# Shaping a minibinder for a bacterial lactoylglutathione lyase family enzyme

The target is a bacterial catechol 2,3-dioxygenase-like enzyme of the lactoylglutathione lyase family, or possibly one domain of it.

Target sequence: MAARIRSLVAFAHVADVARSIRFYADLGFRAARTVPPGGTAPVWAWLESEAARLMLGQASAPVDPSAQAVLFYLYVDDVRASHAALVRLGHAPGPIRHPPHMPGGEFRLEDPDGYVLMLAQADAGANNR

The starting binder has 89 residues: GRIRLVAADEEGNMKFYEYILEAESGNDLTVYVVIIDLDPENDDPNKELLVLVLPFDSNGKFLKMYQLSSRKPDESALSVLRELLESVN

Modelled complex:
């Protein structure tokens, strides 16, 4: 019988963990734990937003932002409000598009290390907010 | 040389340890260990946990991250700590 995946947590290697913590805070992620704890120069972090989890780790080699082959879909409660808030905070998200597979809207955002995030309108349901 | 546990903590699916590796050279390392249960709803006693070992040199500079999976995370972490201590003695 084939294995059944029960959950997924990404472990993104980044050039500067503190910088990434600040970036993902603008998306609603909280750094629940860092190593070293309580410091200004973390090299690892566990981020949470509702049920979403993300680990950040200090890359051991230089990060090439133009070479990231991973894209993450992040579902948000209100894609228009999220877009406006990110623009106000000084980010450069792409325009909201409504392709047939996502009629509620989605937009592209790049994190500081070139990881592409697609922020998409969540449907009703607690786990998609 | 000596491995000394300085602090331990738990939060949710994670355990955190801080060690001092007391080198004979005097170039002690501070090493953080994180043991993470990435599948906390799985009660399999043989499941593997994620083990991170995060050493800093005596000047507070991060060296590199060690990452492994283990059914015996405490033993695996200590094995890495012993290797690190040997490298600075």
């Amino acid at each position: 019988m084939a294995a059944r995946i029960r959950s997924l947590v990404a472990f993104a290697h980044v050039a500067d963990v503190a910088r990434s913590i600040r970036f993902y805070a603008d998306l609603g992620f909280r750094a629940a734990r860092t190593v070293p704890p309580g410091g200004t120069a973390p090299v690892w972090a566990w981020l949470e937003s509702e049920a979403a989890r993300l680990m950040l780790g200090q890359a051991s080699a230089p990060v090439d932002p133009s070479a990231q082959a991973v894209l993450f879909y992040l579902y948000v409660d209100d894609v228009r409000a999220s877009h406006a808030a990110l623009v106000r905070l000084g980010h450069a998200p792409g325009p909201i598009r409504h392709p047939p597979h996502m009629p509620g809207g989605e937009f592209r955002l790049e994190d500081p290390d070139g990881y592409v995030l697609m922020l998409a309108q969540a449907d009703a349901g607690a786990n998609n907010r | 040389g000596r491995i000394r546990l300085v602090a331990a903590d738990e939060e949710g699916n994670m355990k955190f340890y801080e060690y001092i590796l007391e080198a004979e050279s005097g170039n002690d390392l501070t090493v953080y260990v994180v043991i993470i249960d990435l599948d906390p709803e799985n009660d399999d006693p043989n499941k593997e946990l994620l083990v991170l070992v995060l050493p800093f040199d005596s000047n507070g500079k991060f060296l590199k991250m060690y990452q492994l999976s283990s059914r015996k995370p405490d033993e695996s972490a200590l094995s890495v700590l012993r290797e690190l201590l040997e490298s600075v003695n």

The target's site consists of strand residues F11, H13, R33, V35, V43, W44, W46, M55, G57 and Q58, together with loop residues R6, S7, V9, P36 and P37. All structures and binding outcomes here are computed, and none is measured in a laboratory.

Each trial makes changes to the binder and is compared with the working design, the best so far.

## Trial 1: M14->I and F62->W

Problem: What happens with M14->I in strand 2 and F62->W in a loop?

Solution: Predicted affinity decreases, and both changes are dropped. I14 still meets target R33 and W46, and W62 still meets target V43 and Q58. Elsewhere, binder F16 trades target W44 for P37, binder N42 reaches target R6, and binder L52 and Q67 leave target F11. The branched isoleucine or larger ring may shift the binder's seating.

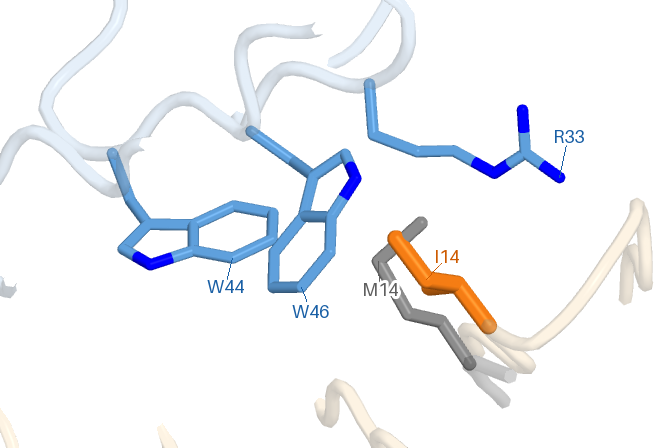
M14->I beside target R33, W44 and W46, with the old side chain gray, the new one orange and target residues blue. The close-ups each come from a single predicted structure, whose polar contacts are dashed; a bond that most other predictions lack is treated as absent in the text.

## Trial 2: L54->E and F62->S

Problem: How does the binder fare with L54->E in strand 4 and F62->S?

Solution: Predicted affinity decreases sharply, leaving no reliable pose. In the working design, L54 rests on target V35, and F62 on target V43 and Q58. A charged glutamate and a small serine probably replace this nonpolar cover poorly, though their effects cannot be separated.

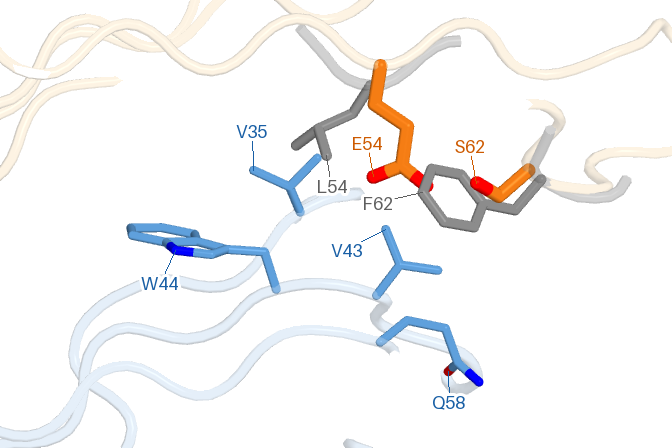
L54->E and F62->S near target V35, V43, W44 and Q58, with the variant laid onto the earlier pose.

## Trial 3: F16->A and F56->L

Problem: What follows from F16->A in strand 2 and F56->L in strand 4?

Solution: There is a large decrease in predicted affinity, and the binder cannot be placed with confidence. F16 ordinarily spans target R33, V35 and W44, while F56 covers target P36 and V43. Removing both rings likely takes away too much packing surface.

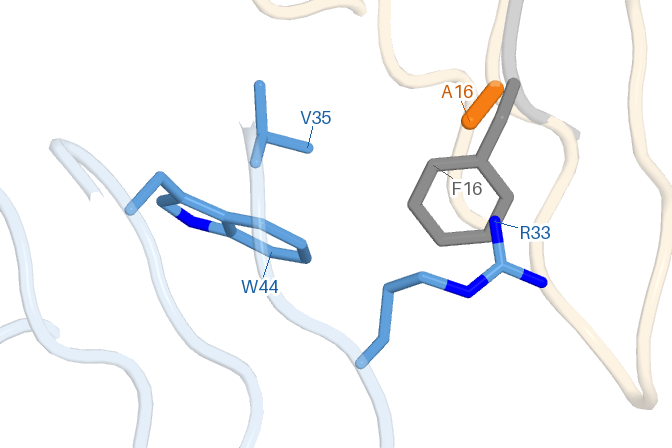
F16->A with target R33, V35 and W44.

## Trial 4: D9->E and N42->D

Problem: What do D9->E in strand 1 and N42->D in a loop do?

Solution: Predicted affinity increases, and both changes enter the working design. E9 keeps the salt bridge that D9 makes with target R33, perhaps more comfortably with its longer reach. D42 grazes target R6, whereas N42 has no lasting contact. Both acids suit the nearby arginines, so either could contribute.

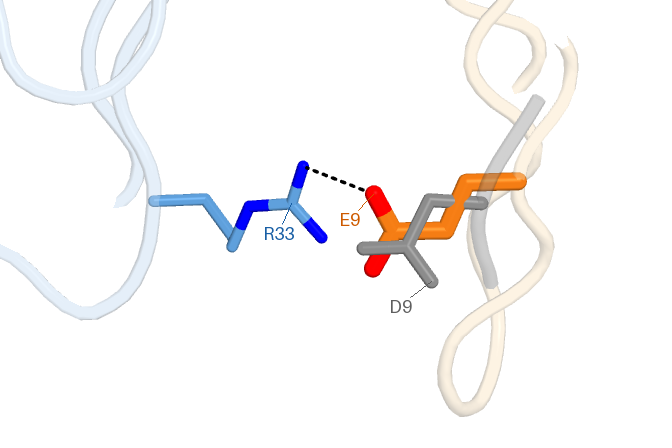
D9->E beside target R33.

## Trial 5: E9->D and F56->V

Problem: What if E9->D is paired with F56->V?

Solution: Predicted affinity decreases steeply. D9 still forms the salt bridge to target R33, but V56 loses the hold that F56 has on target P36 and V43. Since the starting design tolerates D9, the short valine is the likelier main cause.

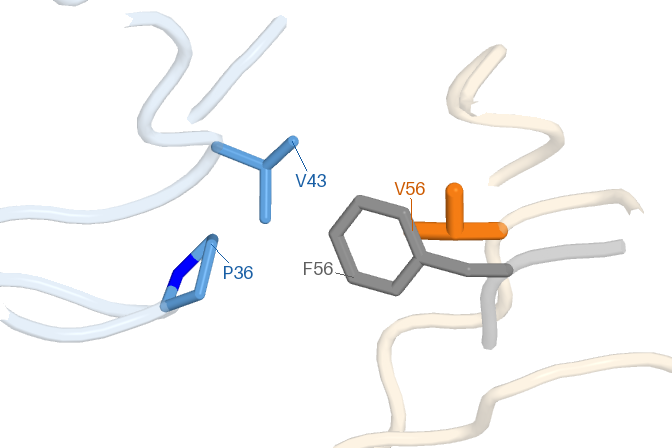
F56->V with target P36 and V43.

## Trial 6: F16->Y and V34->W

Problem: How does F16->Y combine with V34->W in strand 3?

Solution: The pair decreases predicted affinity. V34 touches only target W44, while W34 spreads over R33, V35 and W44, the very patch F16 occupies in the working design. Y16 has no stable contact, suggesting that the tryptophan displaces it. Binder M65 gains target G57, but binder D39 loses a salt bridge to target R6.

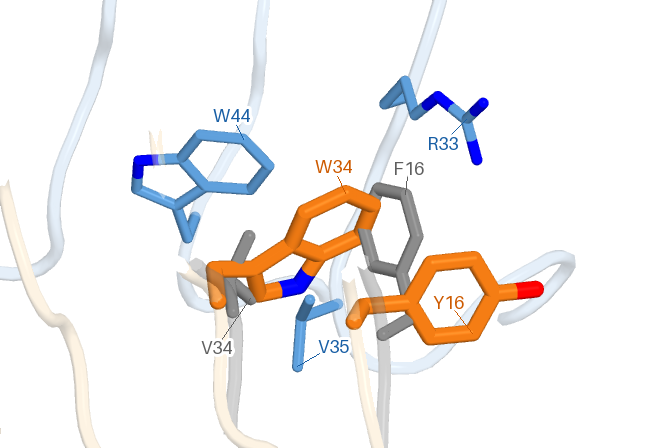
V34->W and F16->Y near target R33, V35 and W44.

## Trial 7: E11->D, G12->D and F62->Y

Problem: What comes of E11->D in strand 1, with G12->D and F62->Y in loops?

Solution: Predicted affinity decreases. D11 preserves the salt bridge to target R33, Y62 stays on target V43 and Q58, and position 12 remains out of steady contact. However, binder F16 loses target V35 and binder Q67 loses target F11. The contacts do not reveal which change is responsible.

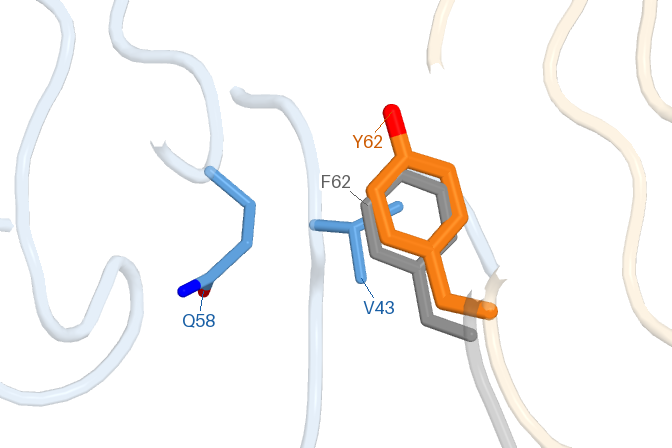
F62->Y beside target V43 and Q58.

## Trial 8: L38->H, F62->K and K64->E

Problem: What is the effect of the loop changes L38->H, F62->K and K64->E?

Solution: A large decrease in predicted affinity follows. H38 retains leucine's contacts with target V9 and W46 but loses the backbone hydrogen bond to target S7. K62 still lies against target V43 and Q58, position 64 stays clear, and binder I36 gains target W46. Although most contacts survive, polar side chains probably suit these largely nonpolar spots less well.

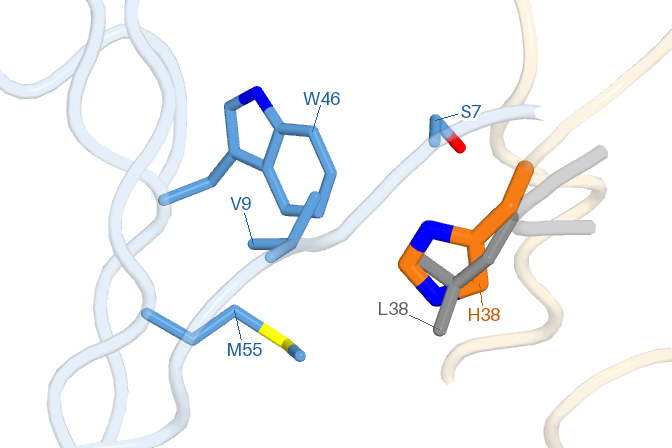
L38->H among target S7, V9, W46 and M55.

## Trial 9: F16->Y, L54->S and Q67->F

Problem: Where do F16->Y, L54->S and the strand 5 change Q67->F lead?

Solution: They decrease predicted affinity. Y16 keeps target R33 but gives up V35 and W44, and S54 only skims V35, where leucine packs. F67 adds target M55 to its contact with F11. Binder I36 gains target W46 and binder M65 gains target V43 and W44, while binder L52 leaves target F11. The gains apparently fail to offset thinner packing around target V35.

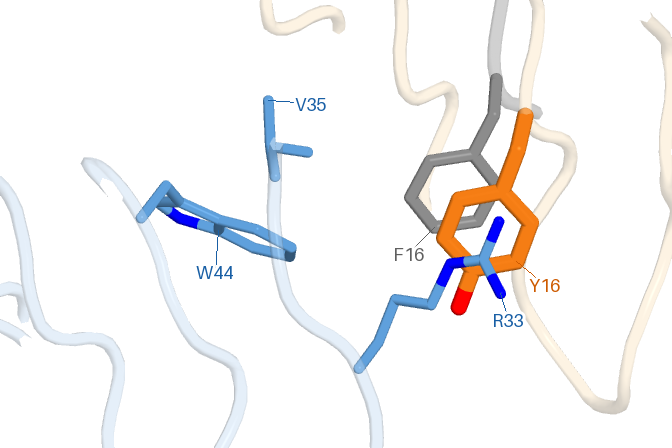
F16->Y with target R33, V35 and W44.

## Trial 10: E11->D and S58->K

Problem: What happens when E11->D accompanies S58->K in a binder loop?

Solution: Predicted affinity increases, so the working design takes both changes. D11 keeps the salt bridge to target R33 and now also packs against it, perhaps because the shorter acid fits more snugly. Binder position 58 has no regular contact before or after. E11->D also appears in the weaker variant of trial 7, so its companions matter and it cannot take sole credit.

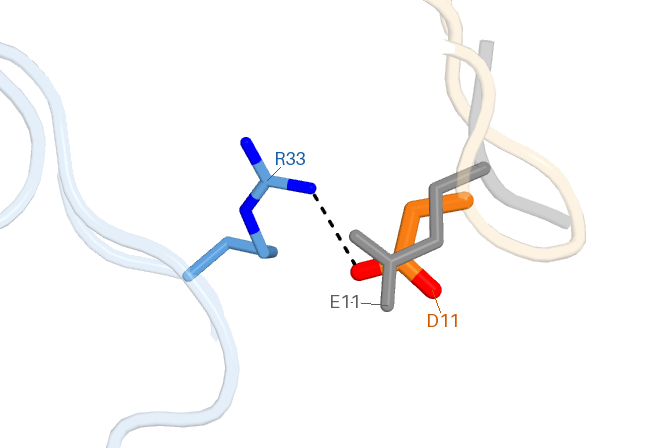
E11->D beside target R33.

## Trial 11: Q67->E and N89->D

Problem: What results from Q67->E with N89->D at the binder's C-terminus?

Solution: Predicted affinity is essentially unchanged, and neither change is kept. E67 leans on target F11 as the similarly shaped glutamine does, and position 89 stays away from the interface. The added charges find no new partner here.

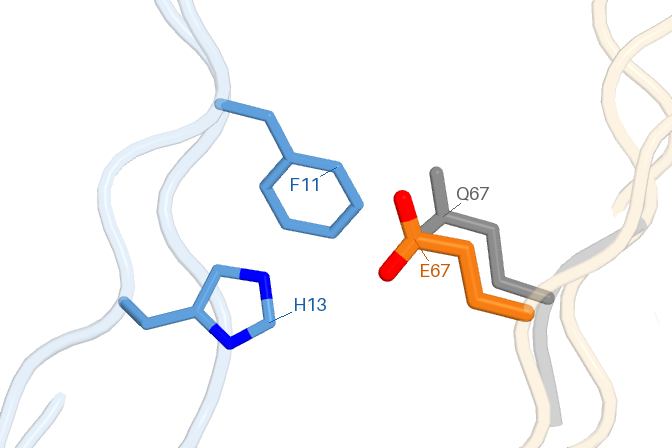
Q67->E near target F11 and H13.

## Trial 12: E9->D and F16->K

Problem: How does the design respond to E9->D and F16->K?

Solution: Predicted affinity decreases greatly, and no dependable pose emerges. E9 normally pairs with target R33, and F16 covers target R33, V35 and W44. Lysine lacks the flat ring and would bring a positive charge near the arginine. It is the likelier cause, since D9 forms the salt bridge in other variants.

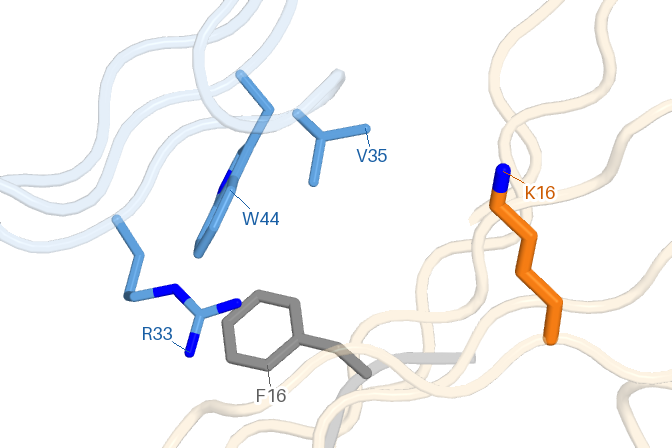
F16->K near target R33, V35 and W44, with the variant laid onto the earlier pose.

## Trial 13: M14->E and F62->Y

Problem: What does M14->E do alongside F62->Y?

Solution: The decrease in predicted affinity is large. E14 loses methionine's contacts with target R33 and W46, while Y62 remains on target V43 and Q58. Binder D11, F16 and L38 also stop packing against target R33, V35 and V9, respectively. Despite the nearby arginine, position 14 seems to need a nonpolar side chain, although tyrosine may share the blame.

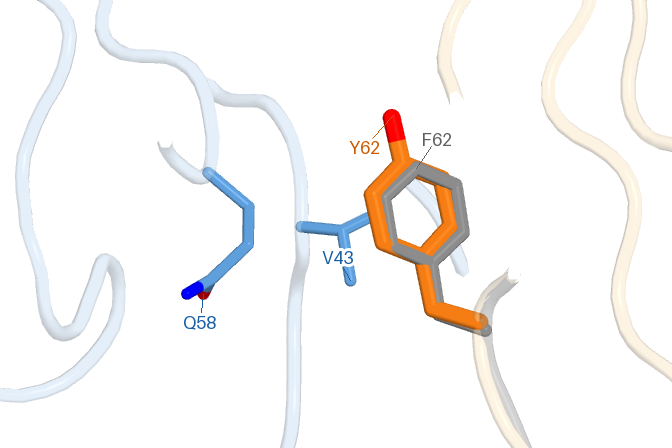
F62->Y with target V43 and Q58.

## Trial 14: M14->F, L50->I and F56->I

Problem: What if M14->F joins the strand 4 changes L50->I and F56->I?

Solution: Predicted affinity decreases. F14 adds target W44 to the contacts with R33 and W46. However, I50 loses target M55, I56 keeps target P36 but loses V43, and binder L38 leaves target V9. All the new side chains are hydrophobic, which suggests that shape and reach matter too.

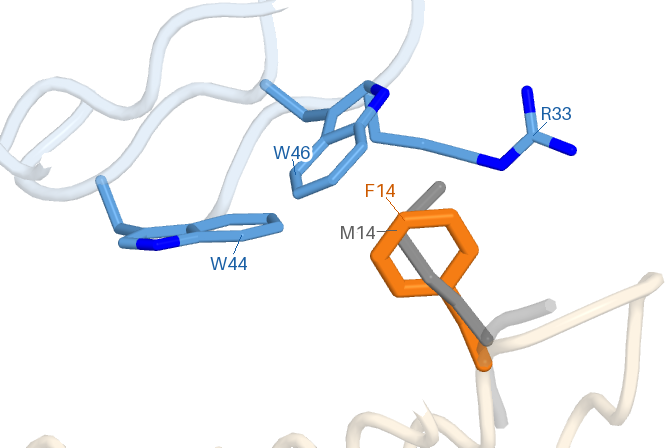
M14->F among target R33, W44 and W46.

## Trial 15: L38->V and D42->W

Problem: How do the loop changes L38->V and D42->W turn out?

Solution: Predicted affinity decreases markedly. V38 loses leucine's packing on target V9 and W46 and its backbone hydrogen bond to target S7. W42 only brushes target R6, as D42 does, and binder D39 loses both its packing and its salt bridge with that arginine. The whole loop appears to loosen.

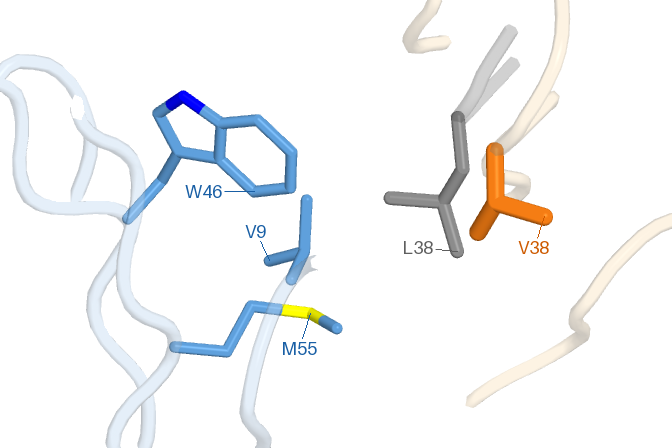
L38->V near target V9, W46 and M55.

## Trial 16: E9->Y, L38->A and E41->P

Problem: What follows from E9->Y with the loop changes L38->A and E41->P?

Solution: Together they decrease predicted affinity by a wide margin. Uncharged Y9 loses the salt bridge and hardly meets target R33. A38 gives up target V9 and W46, and its hydrogen bond to target S7 dwindles to a faint touch. P41, like E41, just grazes target R6. The lost charge pair and lost leucine plausibly both count.

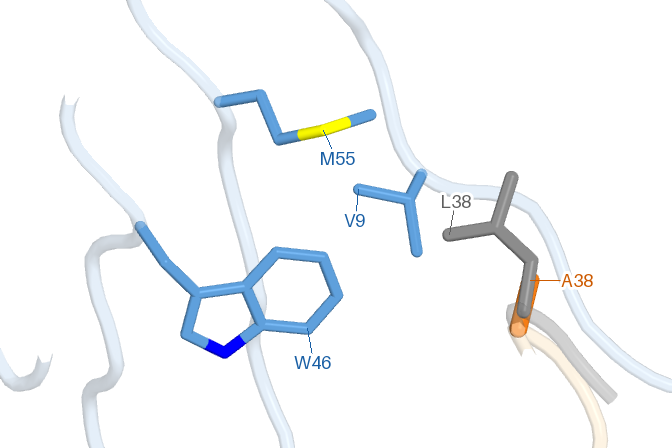
L38->A near target V9, W46 and M55.

## Trial 17: I20->F, E48->P and Q67->E

Problem: What happens with I20->F in strand 2, E48->P in a loop and Q67->E?

Solution: Predicted affinity increases, and all three changes join the working design. E67 stays on target F11 and adds a hydrogen bond to target H13, while binder M65 gains target G57. Positions 20 and 48 have no sustained contact before or after. Since E67 brings no such bond or gain in trial 11, F20 or P48 may help indirectly by adjusting the binder's shape.

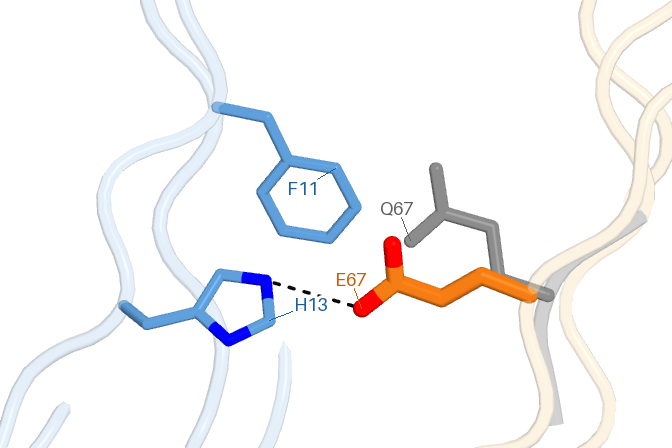
Q67->E beside target F11 and H13.

## Trial 18: I36->Y and D39->E

Problem: What is the effect of I36->Y in strand 3 and D39->E in a loop?

Solution: Predicted affinity decreases. The bulkier Y36 trades target W44 for W46 and M55, and E39 retains only a glancing contact with target R6, losing the salt bridge. Binder L38 loses target S7, V9 and W46, though binder M65 gains target H13. Tyrosine may crowd the leucine out, or the longer acid may unsettle the loop.

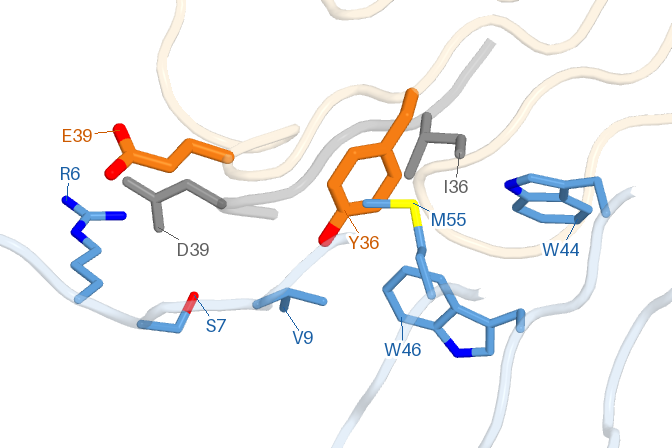
I36->Y and D39->E among target R6, S7, V9, W44, W46 and M55.

## The final design

The best design comes from trial 17 and carries D9->E, E11->D, I20->F, N42->D, E48->P, S58->K and Q67->E. Its interface is confidently modelled, and its predicted affinity is far above that of the starting design.

Final sequence: GRIRLVAAEEDGNMKFYEYFLEAESGNDLTVYVVIIDLDPEDDDPNKPLLVLVLPFDKNGKFLKMYELSSRKPDESALSVLRELLESVN

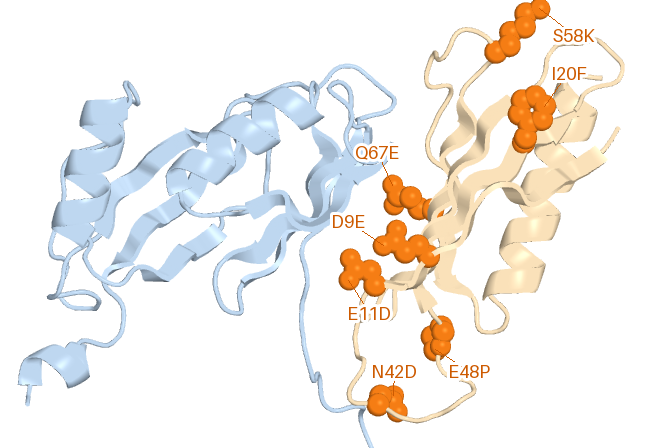
The final complex, with the target pale blue, the binder pale orange and side chains that differ from the start as orange spheres.

## What this target wants from a binder

The predictions favor a nonpolar center edged with acids, though every trial combines changes, so individual preferences are inferences. In the center, they favor binder F16 over target R33, V35 and W44, F56 over target P36 and V43, and F62 against target V43 and Q58. Binder M14, V34, I36 and L52 cover target W44, binder Y32 and L54 meet target V35, and binder L50 reaches target M55. Binder L38 packs against target V9 and W46 while its backbone bonds to target S7.

At the edges, the predictions favor binder E9 and D11 paired with target R33, and binder D39 paired with target R6, which also bonds to the backbone of binder E41. Binder M65 and E67 rest on target F11, with E67 hydrogen-bonded to target H13.

They disfavor smaller side chains at binder positions 16, 38 and 56, polar or charged ones at 14, 16, 38, 54 and 62, and large rings at 34 and 36, where new contacts seem to come at a neighbor's expense.